A binder at this site has to cover exposed aromatic and aliphatic side chains while also satisfying the charged and polar groups scattered among them, on a surface made largely of strands and loops. The target is a PRC-barrel domain containing protein from Methanomicrobia, and the binder is an antibody Fv. Every structure and every effect on binding described here is computed, not measured.

Target sequence: MRGIKEMREGRMFAQKLSYKEVLDSEGREMGVLYNIVVDAKTGILTELVIKPASELDTSGFKKENDYILIPFDAVKSVRDVIVLDSEKIKTRA

Starting design: VH: QVQLVQSGAEVKKPGASVKVSCKASGYTITKYLTGWFRQAPGQGLEWIGDINLKFDLSNYNEIFKGKATMTADTSTNTAYMELSSLRSEDTAVYYCSRRTSDLTEVYWGQGTLVTVSS VL: DIQMTQRPDSLSASVGDRVTMSCKSSQSLYFLLFGRNELTWYQQKPGQPPKLLIYWASNRASGVPDRFSGSGSGTDFTFTISSLQPEDIATYYCQNVLFIPLTFGQGTKVEIK

Computed backbone of the complex, before any changes:
């Protein structure tokens, strides 16, 4: 994985919550959490790295290789699954 | 009861490959993380990687990418790790483990010694 | 990569002694979302796989005697055996369990005089 192999300056990856299923606010399948991007200087969680579900249209999302990147502040809840706020994951139409 | 039983010791020549098995009992391997580690004789532990078998997603320590490949056979509840292009520096005990995602529970296999010598 | 440095590399003590060792990480292991330090301590006896003793820097795993404890936060962690027993002869490892790669310290070997 190029993004994982080439640790960017200032970014680290956390393996917490990895492999949880990710849903939008309406319960629709987004994919599976792979890793969390962390700012190495501040410790702030910045982005979710998600393996998208095969049926998800990813054209409107920020991408890195085969993964979509979702702002961490879109997380609405974390239990057995991660639920995202559908309003915070939208990109410009 | 949770148990991980690994395959027996292997002696290999440089350039060969080896595949270590890790048969799980007392749980279904798709339900937990399977981690792989190594420990060279008289040395400390190294994390090789882990795999979530439900989603076929894995994280590798960068130094083992291209060297180690983690797979499984869910029908036999067995995890595997293959090491390629073996060198003498790869001589170590290799461990599999079952881990909860919060890492509050960790079970280990008994270890598999892989010796690489000419 | 996060480096984990343990001190001392080895120590020798008598039964009943209080034993301490340190683990320092090159990055803070405090995970803000859960407010916990993501550091694990293991015991490894010769010829055996590691055994989990302490998770989240200070929580004893199930079945671990209360003479074993962990403390510290951020980058600096301490592991203590309050009264050393003969069965505690082992090497003790800390591990970063937050950031990939999930690195271990080099270990502290504990021996009985």
């Amino acid at each position: 994985m190029r993004g994982i192999k080439e640790m960017r300056e200032g970014r680290m990856f956390a393996q917490k919550l990895s492999y949880k299923e990710v849903l939008d606010s309406e319960g629709r399948e987004m994919g599976v959490l792979y890793n969390i991007v962390v700012d190495a200087k501040t410790g702030i969680l910045t982005e979710l790295v998600i393996k998208p579900a095969s049926e998800l249209d990813t054209s409107g999302f920020k991408k890195e290789n085969d993964y979509i990147l979702i702002p961490f502040d879109a997380v609405k809840s974390v239990r057995d699954v991660i639920v995202l706020d559908s309003e915070k994951i939208k990109t410009r139409a | 009861q949770v148990q991980l039983v690994q395959s027996g010791a292997e002696v290999k020549k440089p350039g060969a490959s080896v595949k270590v098995s890790c048969k799980a009992s007392g749980y279904t391997i798709t339900k937990y993380l399977t981690g792989w580690f190594r420990q060279a004789p008289g040395q400390g532990l190294e994390w090789i990687g882990d795999i979530n078998l439900k989603f076929d997603l894995s994280n590798y320590n960068e130094i083992f990418k291209g060297k180690a490949t983690m797979t499984a056979d869910t029908s036999t509840n067995t995890a595997y790790m293959e090491l390629s292009s073996l060198r003498s520096e790869d001589t170590a005990v290799y461990y599999c483990s079952r881990r909860t995602s919060d890492l509050t529970e960790v079970y280990w296999g008994q270890g598999t010694l892989v010796t690489v010598s000419s | 990569d996060i480096q984990m440095t343990q001190r001392p590399d080895s120590l020798s003590a008598s039964v009943g002694d209080r034993v301490t060792m340190s683990c320092k990480s090159s990055q803070s292991l405090y995970f803000l979302l859960f407010g916990r330090n993501e550091l694990t301590w293991y015991q490894q006896k010769p010829g055996q796989p590691p055994k989990l003793l302490i998770y989240w820097a200070s929580n004893r795993a199930s079945g671990v005697p209360d003479r074993f404890s962990g403390s510290g936060s951020g980058t600096d962690f301490t592991f203590t055996i309050s009264s050393l027993q003969p069965e505690d002869i082992a090497t003790y490892y800390c591990q970063n369990v937050l950031f990939i790669p999930l690195t271990f310290g080099q270990g502290t070997k504990v021996e009985i005089k």

Numbering is sequential along each chain. Binder residues are marked VH or VL, and unmarked residues belong to the target. At the start, VH CDR-H2 gathers around Tyr19 and Tyr34, while VL CDR-L1 and CDR-L3 follow the stretch from Met12 to Leu17. Each design is built on, and compared with, the best so far, called the incumbent.

How does VH D102T with VL F31Y rank against the incumbent? The incumbent is predicted to bind far more strongly. VL Phe31 in CDR-L1 lies against Lys16 and Leu45, while VH Asp102 in CDR-H3 only grazes Lys16. The new design cannot be placed reliably on the target. An added hydroxyl may be unwelcome beside Leu45, or the lost negative charge may matter near Lys16; the pair cannot tell us which.

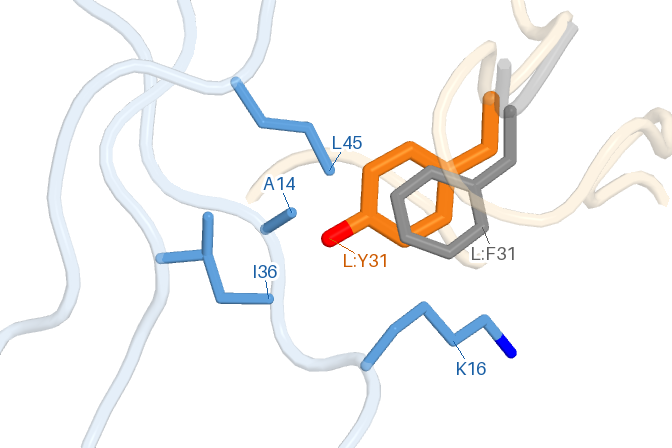
VL F31Y is laid onto the incumbent's pose near Ala14, Lys16, Ile36 and Leu45, with the old side chain gray, the new one orange and target residues blue. In every panel, a dashed line is a polar contact in that particular model; the description keeps to bonds found in a majority of the models.

Is VL F34L with VL E38W predicted to strengthen or weaken binding? It is predicted to weaken it. Both positions are in CDR-L1. Leucine keeps the contact that VL Phe34 makes with Leu17. Tryptophan still rests against Lys16 but cannot reproduce the salt bridge from VL Glu38. That lost charge pair is the likeliest cause, although the smaller side chain at VL 34 may contribute.

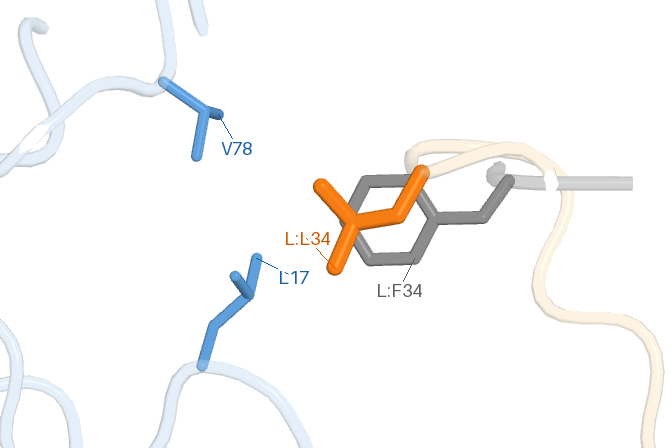
VL F34L is shown with Leu17 and Val78.

What is the verdict on VH F55L with VH L57Y? It is very unfavourable, with much weaker predicted binding. In CDR-H2, VH Phe55 covers Tyr19, Glu21 and Val32, and VH Leu57 touches Tyr19, Tyr34 and Lys51. Moving the ring from one position to the other leaves no dependable pose, which suggests that shape matters here as well as hydrophobicity.

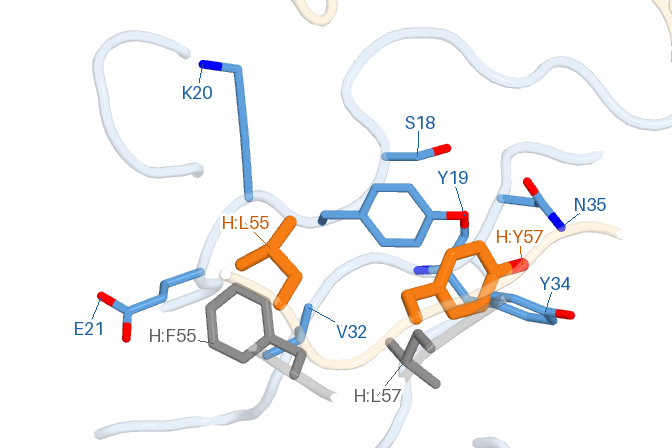
VH F55L and L57Y are laid onto the incumbent's pose near Tyr19, Glu21, Val32 and Tyr34.

Does VH L57G hurt or help? It hurts badly in the prediction. Glycine removes the side chain that meets Tyr19, Tyr34 and Lys51, and no convincing complex emerges. Because this substitution comes alone, it shows that the position matters, probably by filling space between the tyrosines, though glycine could also loosen the loop.

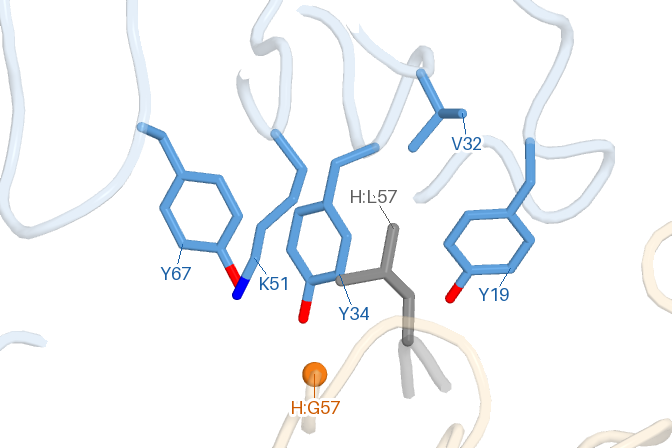
VH L57G is shown with Tyr19, Val32, Tyr34 and Lys51.

Would VH L57M with VL L32I make a stronger or a weaker candidate? The prediction says stronger, and this design becomes the incumbent. VH Met57 keeps the leucine's contacts and also reaches Val32, as a longer, flexible, unbranched side chain can. VL 32 in CDR-L1 has no lasting contact with the target before or after. The methionine is thus the more plausible source of the gain, but it is not tested alone.

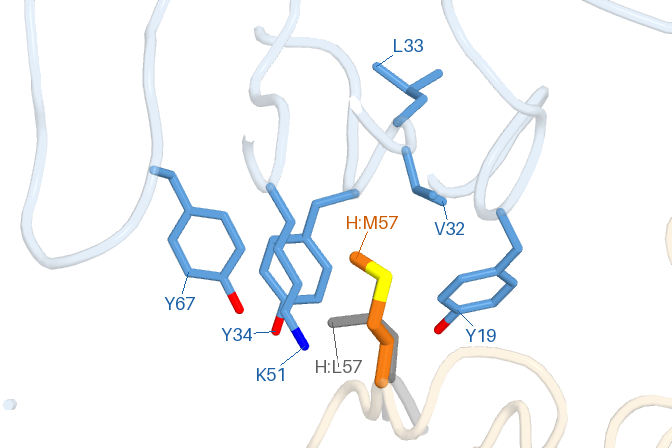
VH L57M is shown with Tyr19, Val32, Tyr34 and Lys51.

Which binds more strongly, the incumbent or a design with VL L98Y? The incumbent is predicted to. VL Leu98 in CDR-L3 rests on Lys16 and forms a main-chain hydrogen bond with Gln15. With tyrosine, a backbone hydrogen bond to Lys16 replaces these, and the binder shifts. VH Ser58 and VH Asn59 lose their hydrogen bonds to Tyr34, and VH Met57 leaves Val32. New contacts, from VH Asn59 to Gln15 and Leu17 and from VH Ser101 to Tyr19, apparently do not compensate.

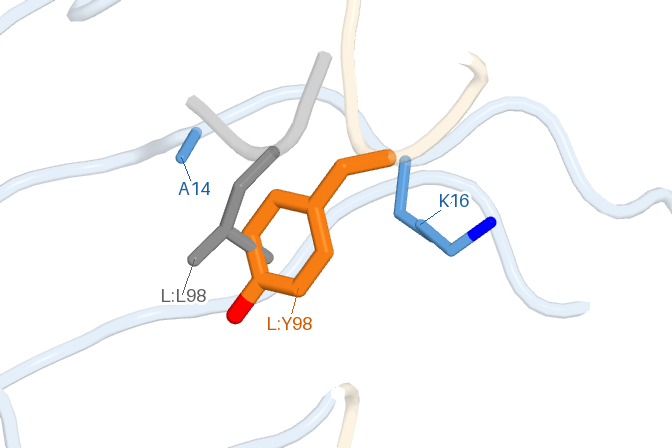
VL L98Y is shown with Ala14 and Lys16.

Should VH D56Y with VL L98Y strengthen or weaken binding? It is predicted to weaken it greatly. VH 56 in CDR-H2 just brushes Lys51 with either side chain. VL Tyr98 loses the Gln15 bond and only skims Lys16 and Leu17. The pose moves again, breaking the hydrogen bonds to Tyr34 and taking VH Phe55 off Tyr19. Gains that include a salt bridge from VH Lys54 to Glu21 seem a poor exchange.

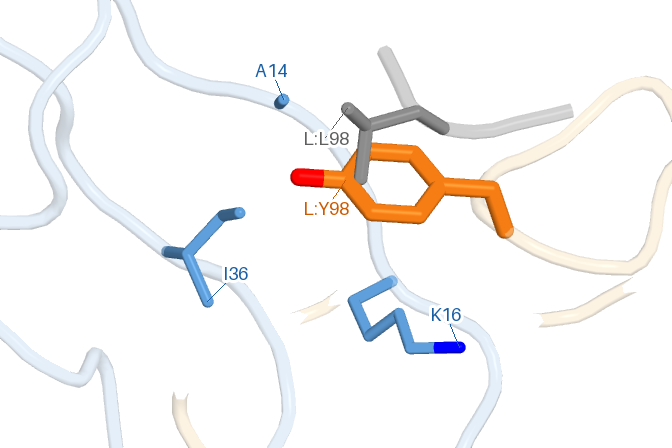
VL L98Y is shown with Ala14, Lys16 and Ile36.

What is the verdict on VL I100P? It is strongly unfavourable for predicted binding. VL Ile100 in CDR-L3 touches Gln15 and hydrogen-bonds to Phe13, backbone to backbone. Proline touches Gln15 and Leu17, but it has no amide hydrogen, and the Phe13 bond disappears. That loss plausibly drives the accompanying shift, in which CDR-H2 gives up its hydrogen bonds to Tyr34 and VH Met57 loses Val32.

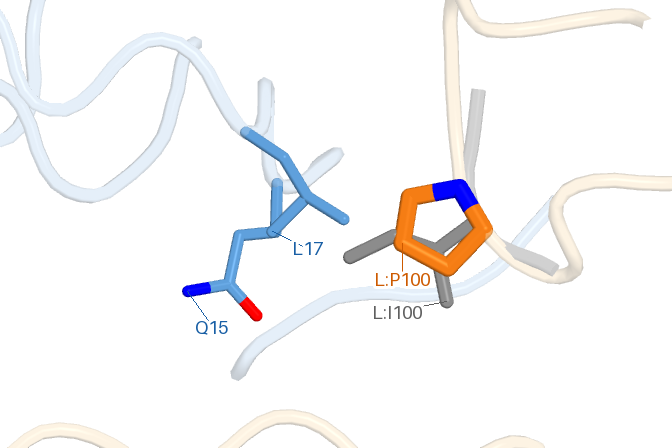
VL I100P is shown with Gln15 and Leu17, the old binder laid onto the new pose.

Does VH D56Y with VL Q27V hurt or help? It helps, by the prediction, and both substitutions pass into the new incumbent. VH Asp56 had only a glancing contact with Lys51, and VL Gln27 in CDR-L1 lay against Met12. Neither replacement holds a steady contact with the target in this design, so the contacts do not explain the improvement.

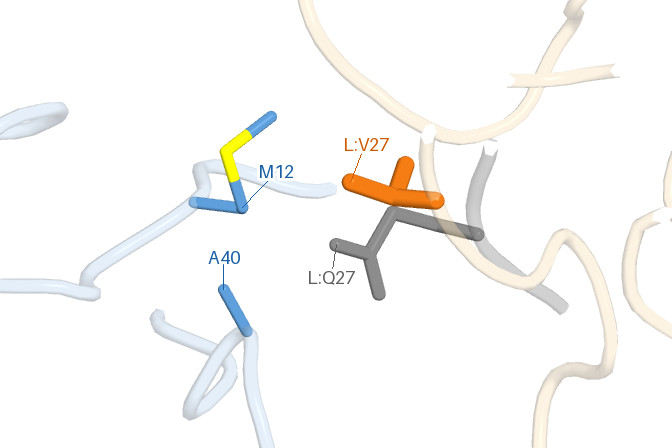
VL Q27V is shown with Met12 and Ala40.

Would VH N52S with VL E38T be a stronger or a weaker candidate? It is predicted to be far weaker. VH Asn52 in CDR-H2 sits against Tyr19, and VL Glu38 pairs with Lys16. Both replacements are shorter, threonine is uncharged, and no reliable pose is found. This fits the idea that Lys16 needs an acidic partner, but the serine could share the blame.

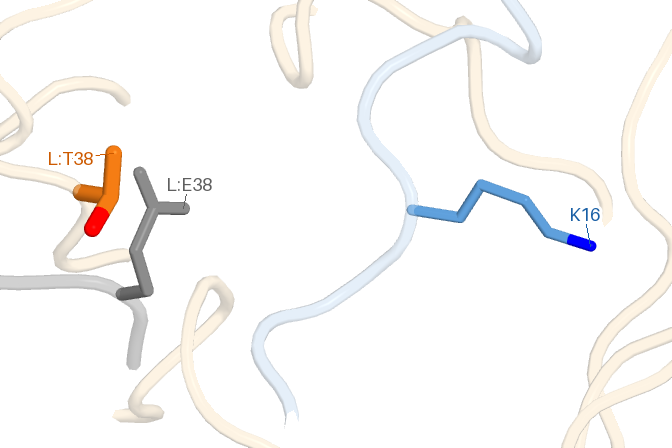
VL E38T is shown with Lys16.

How does VH F55M with VH S58T rank against the incumbent? The incumbent is expected to bind much more strongly. VH Thr58 preserves the serine's backbone hydrogen bond to Tyr34. VH Met55, however, keeps only Val32, losing Tyr19 and Glu21, while VH Asn59 trades its hydrogen bond to Tyr19 for contact with Gln15. As with leucine earlier, the result suggests that VH 55 benefits from a broad aromatic face, though neither substitution there is isolated.

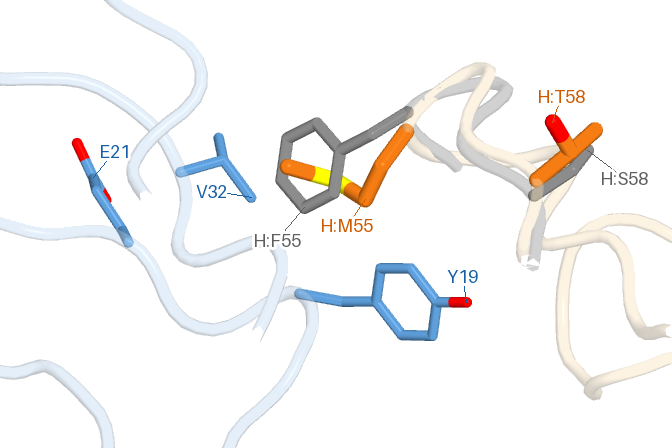
VH F55M and S58T are shown with Tyr19, Glu21 and Val32.

Is VH D50Y with VL F31Y predicted to strengthen or weaken binding? It is predicted to weaken it sharply. VH Asp50 in CDR-H2 hydrogen-bonds to Gln15, and a bulky ring may not fit in its place. VL Phe31, against Lys16 and Leu45, again acquires a hydroxyl. With no trustworthy pose to inspect, either substitution could be responsible.

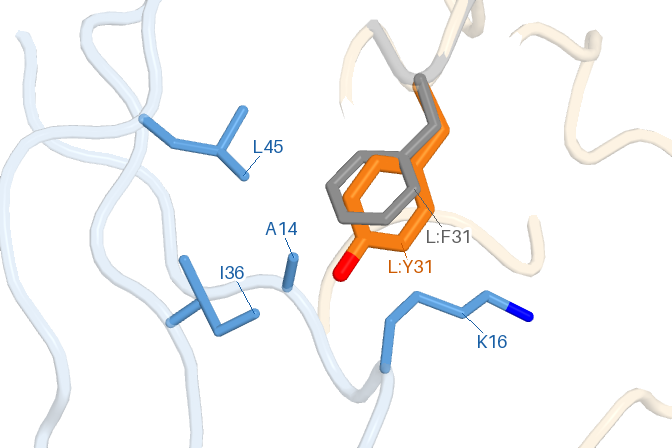
VL F31Y is laid onto the incumbent's pose near Ala14, Lys16, Ile36 and Leu45.

What is the verdict on VL F31E with VL F99Y? It is very unfavourable, with far weaker binding expected and no settled pose. Glutamate might seem to suit Lys16, but it also brings charge toward Leu45. VL Phe99 in CDR-L3 lies on Met12, Ala14 and Val38, nonpolar side chains that offer a hydroxyl little. Both substitutions may therefore bury polar groups at a cost.

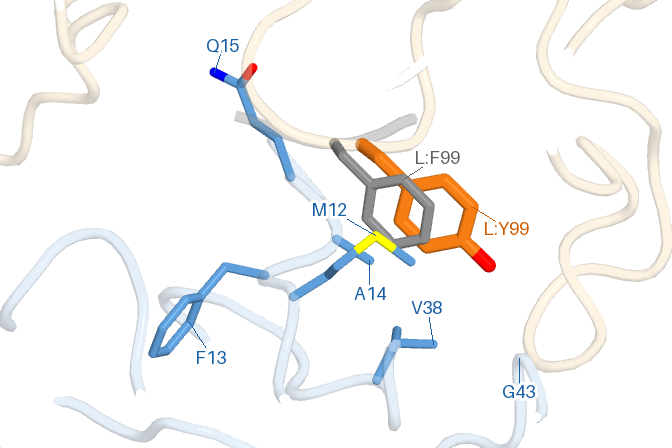
VL F99Y is shown with Met12, Ala14, Val38 and Gly43.

Does VL F31H with VL L98Q hurt or help? It hurts greatly in the prediction, and the binder again has no clear placement. VL Phe31 touches Lys16 and Leu45, while VL Leu98 covers Ala14 and Lys16 and bonds to the Gln15 backbone. Both replacements are more polar and probably suit this patch less well. Every substitution at VL 31 has added polarity and fared badly, though always alongside another change.

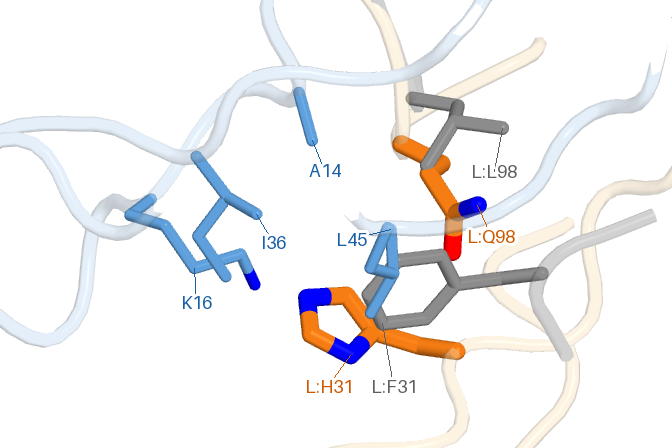
VL F31H and L98Q are shown with Ala14, Lys16, Ile36 and Leu45.

Would VL L98Y on the present incumbent be a stronger or a weaker candidate? It is predicted to be stronger, and it is kept. This time tyrosine retains the leucine's contacts with Ala14 and Lys16 and the main-chain bond to Gln15. Its ring may cover more surface when that arrangement holds. The design differs from the much poorer VH D56Y and VL L98Y combination only by VL Q27V, so the tyrosine's effect appears to depend on context, for reasons the contacts leave unclear.

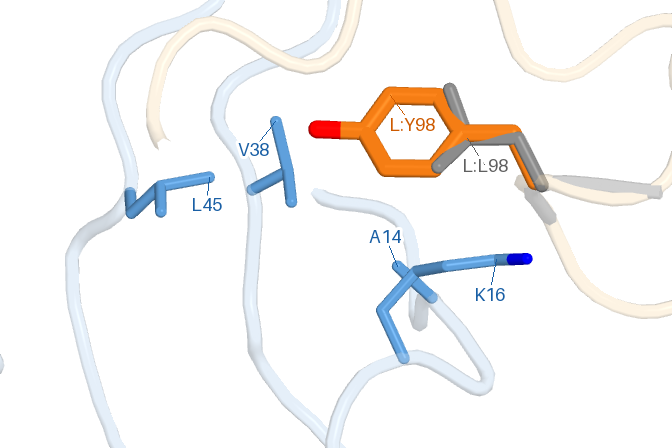
VL L98Y is shown with Ala14, Lys16, Val38 and Leu45.

This design is the best overall, carrying VH D56Y and L57M with VL Q27V, L32I and L98Y. It is predicted to bind far better than the start, through a confidently modelled interface in which VL Val27 now touches Met12.

Final design: VH: QVQLVQSGAEVKKPGASVKVSCKASGYTITKYLTGWFRQAPGQGLEWIGDINLKFYMSNYNEIFKGKATMTADTSTNTAYMELSSLRSEDTAVYYCSRRTSDLTEVYWGQGTLVTVSS VL: DIQMTQRPDSLSASVGDRVTMSCKSSVSLYFILFGRNELTWYQQKPGQPPKLLIYWASNRASGVPDRFSGSGSGTDFTFTISSLQPEDIATYYCQNVYFIPLTFGQGTKVEIK

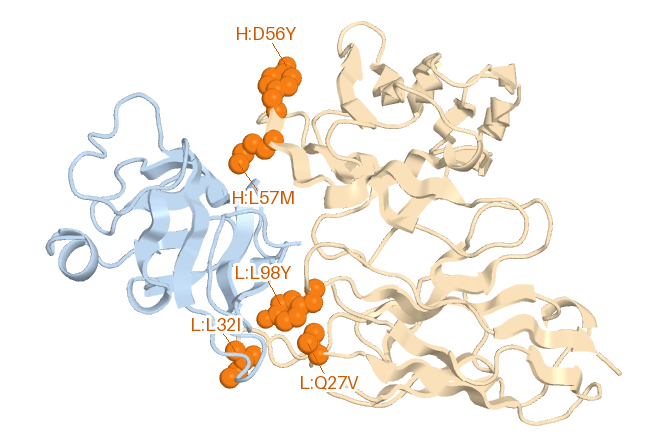
The final complex is shown with the target pale blue, the binder pale orange and the side chains that differ from the start as orange spheres.

The predictions favor a binder that holds two neighbouring patches at once. Around Tyr19, Val32 and Tyr34, they favor an aromatic ring at VH 55, a long, flexible hydrophobic side chain at VH 57, and hydrogen bonds to Tyr34 from VH 58 and 59. Along Met12 to Leu17, the best design keeps phenylalanines at VL 31 and 99, an acid at VL 38 for Lys16, and VH Asp50 for Gln15. The backbone of VL 98 and 100 should stay paired with Gln15 and Phe13, and tyrosine at VL 98 is favored only where that pairing survives. The clearest things to avoid are glycine at VH 57 and proline at VL 100. Paired substitutions also argue, less firmly, against added polarity on the nonpolar contacts and against removing the charge that faces Lys16.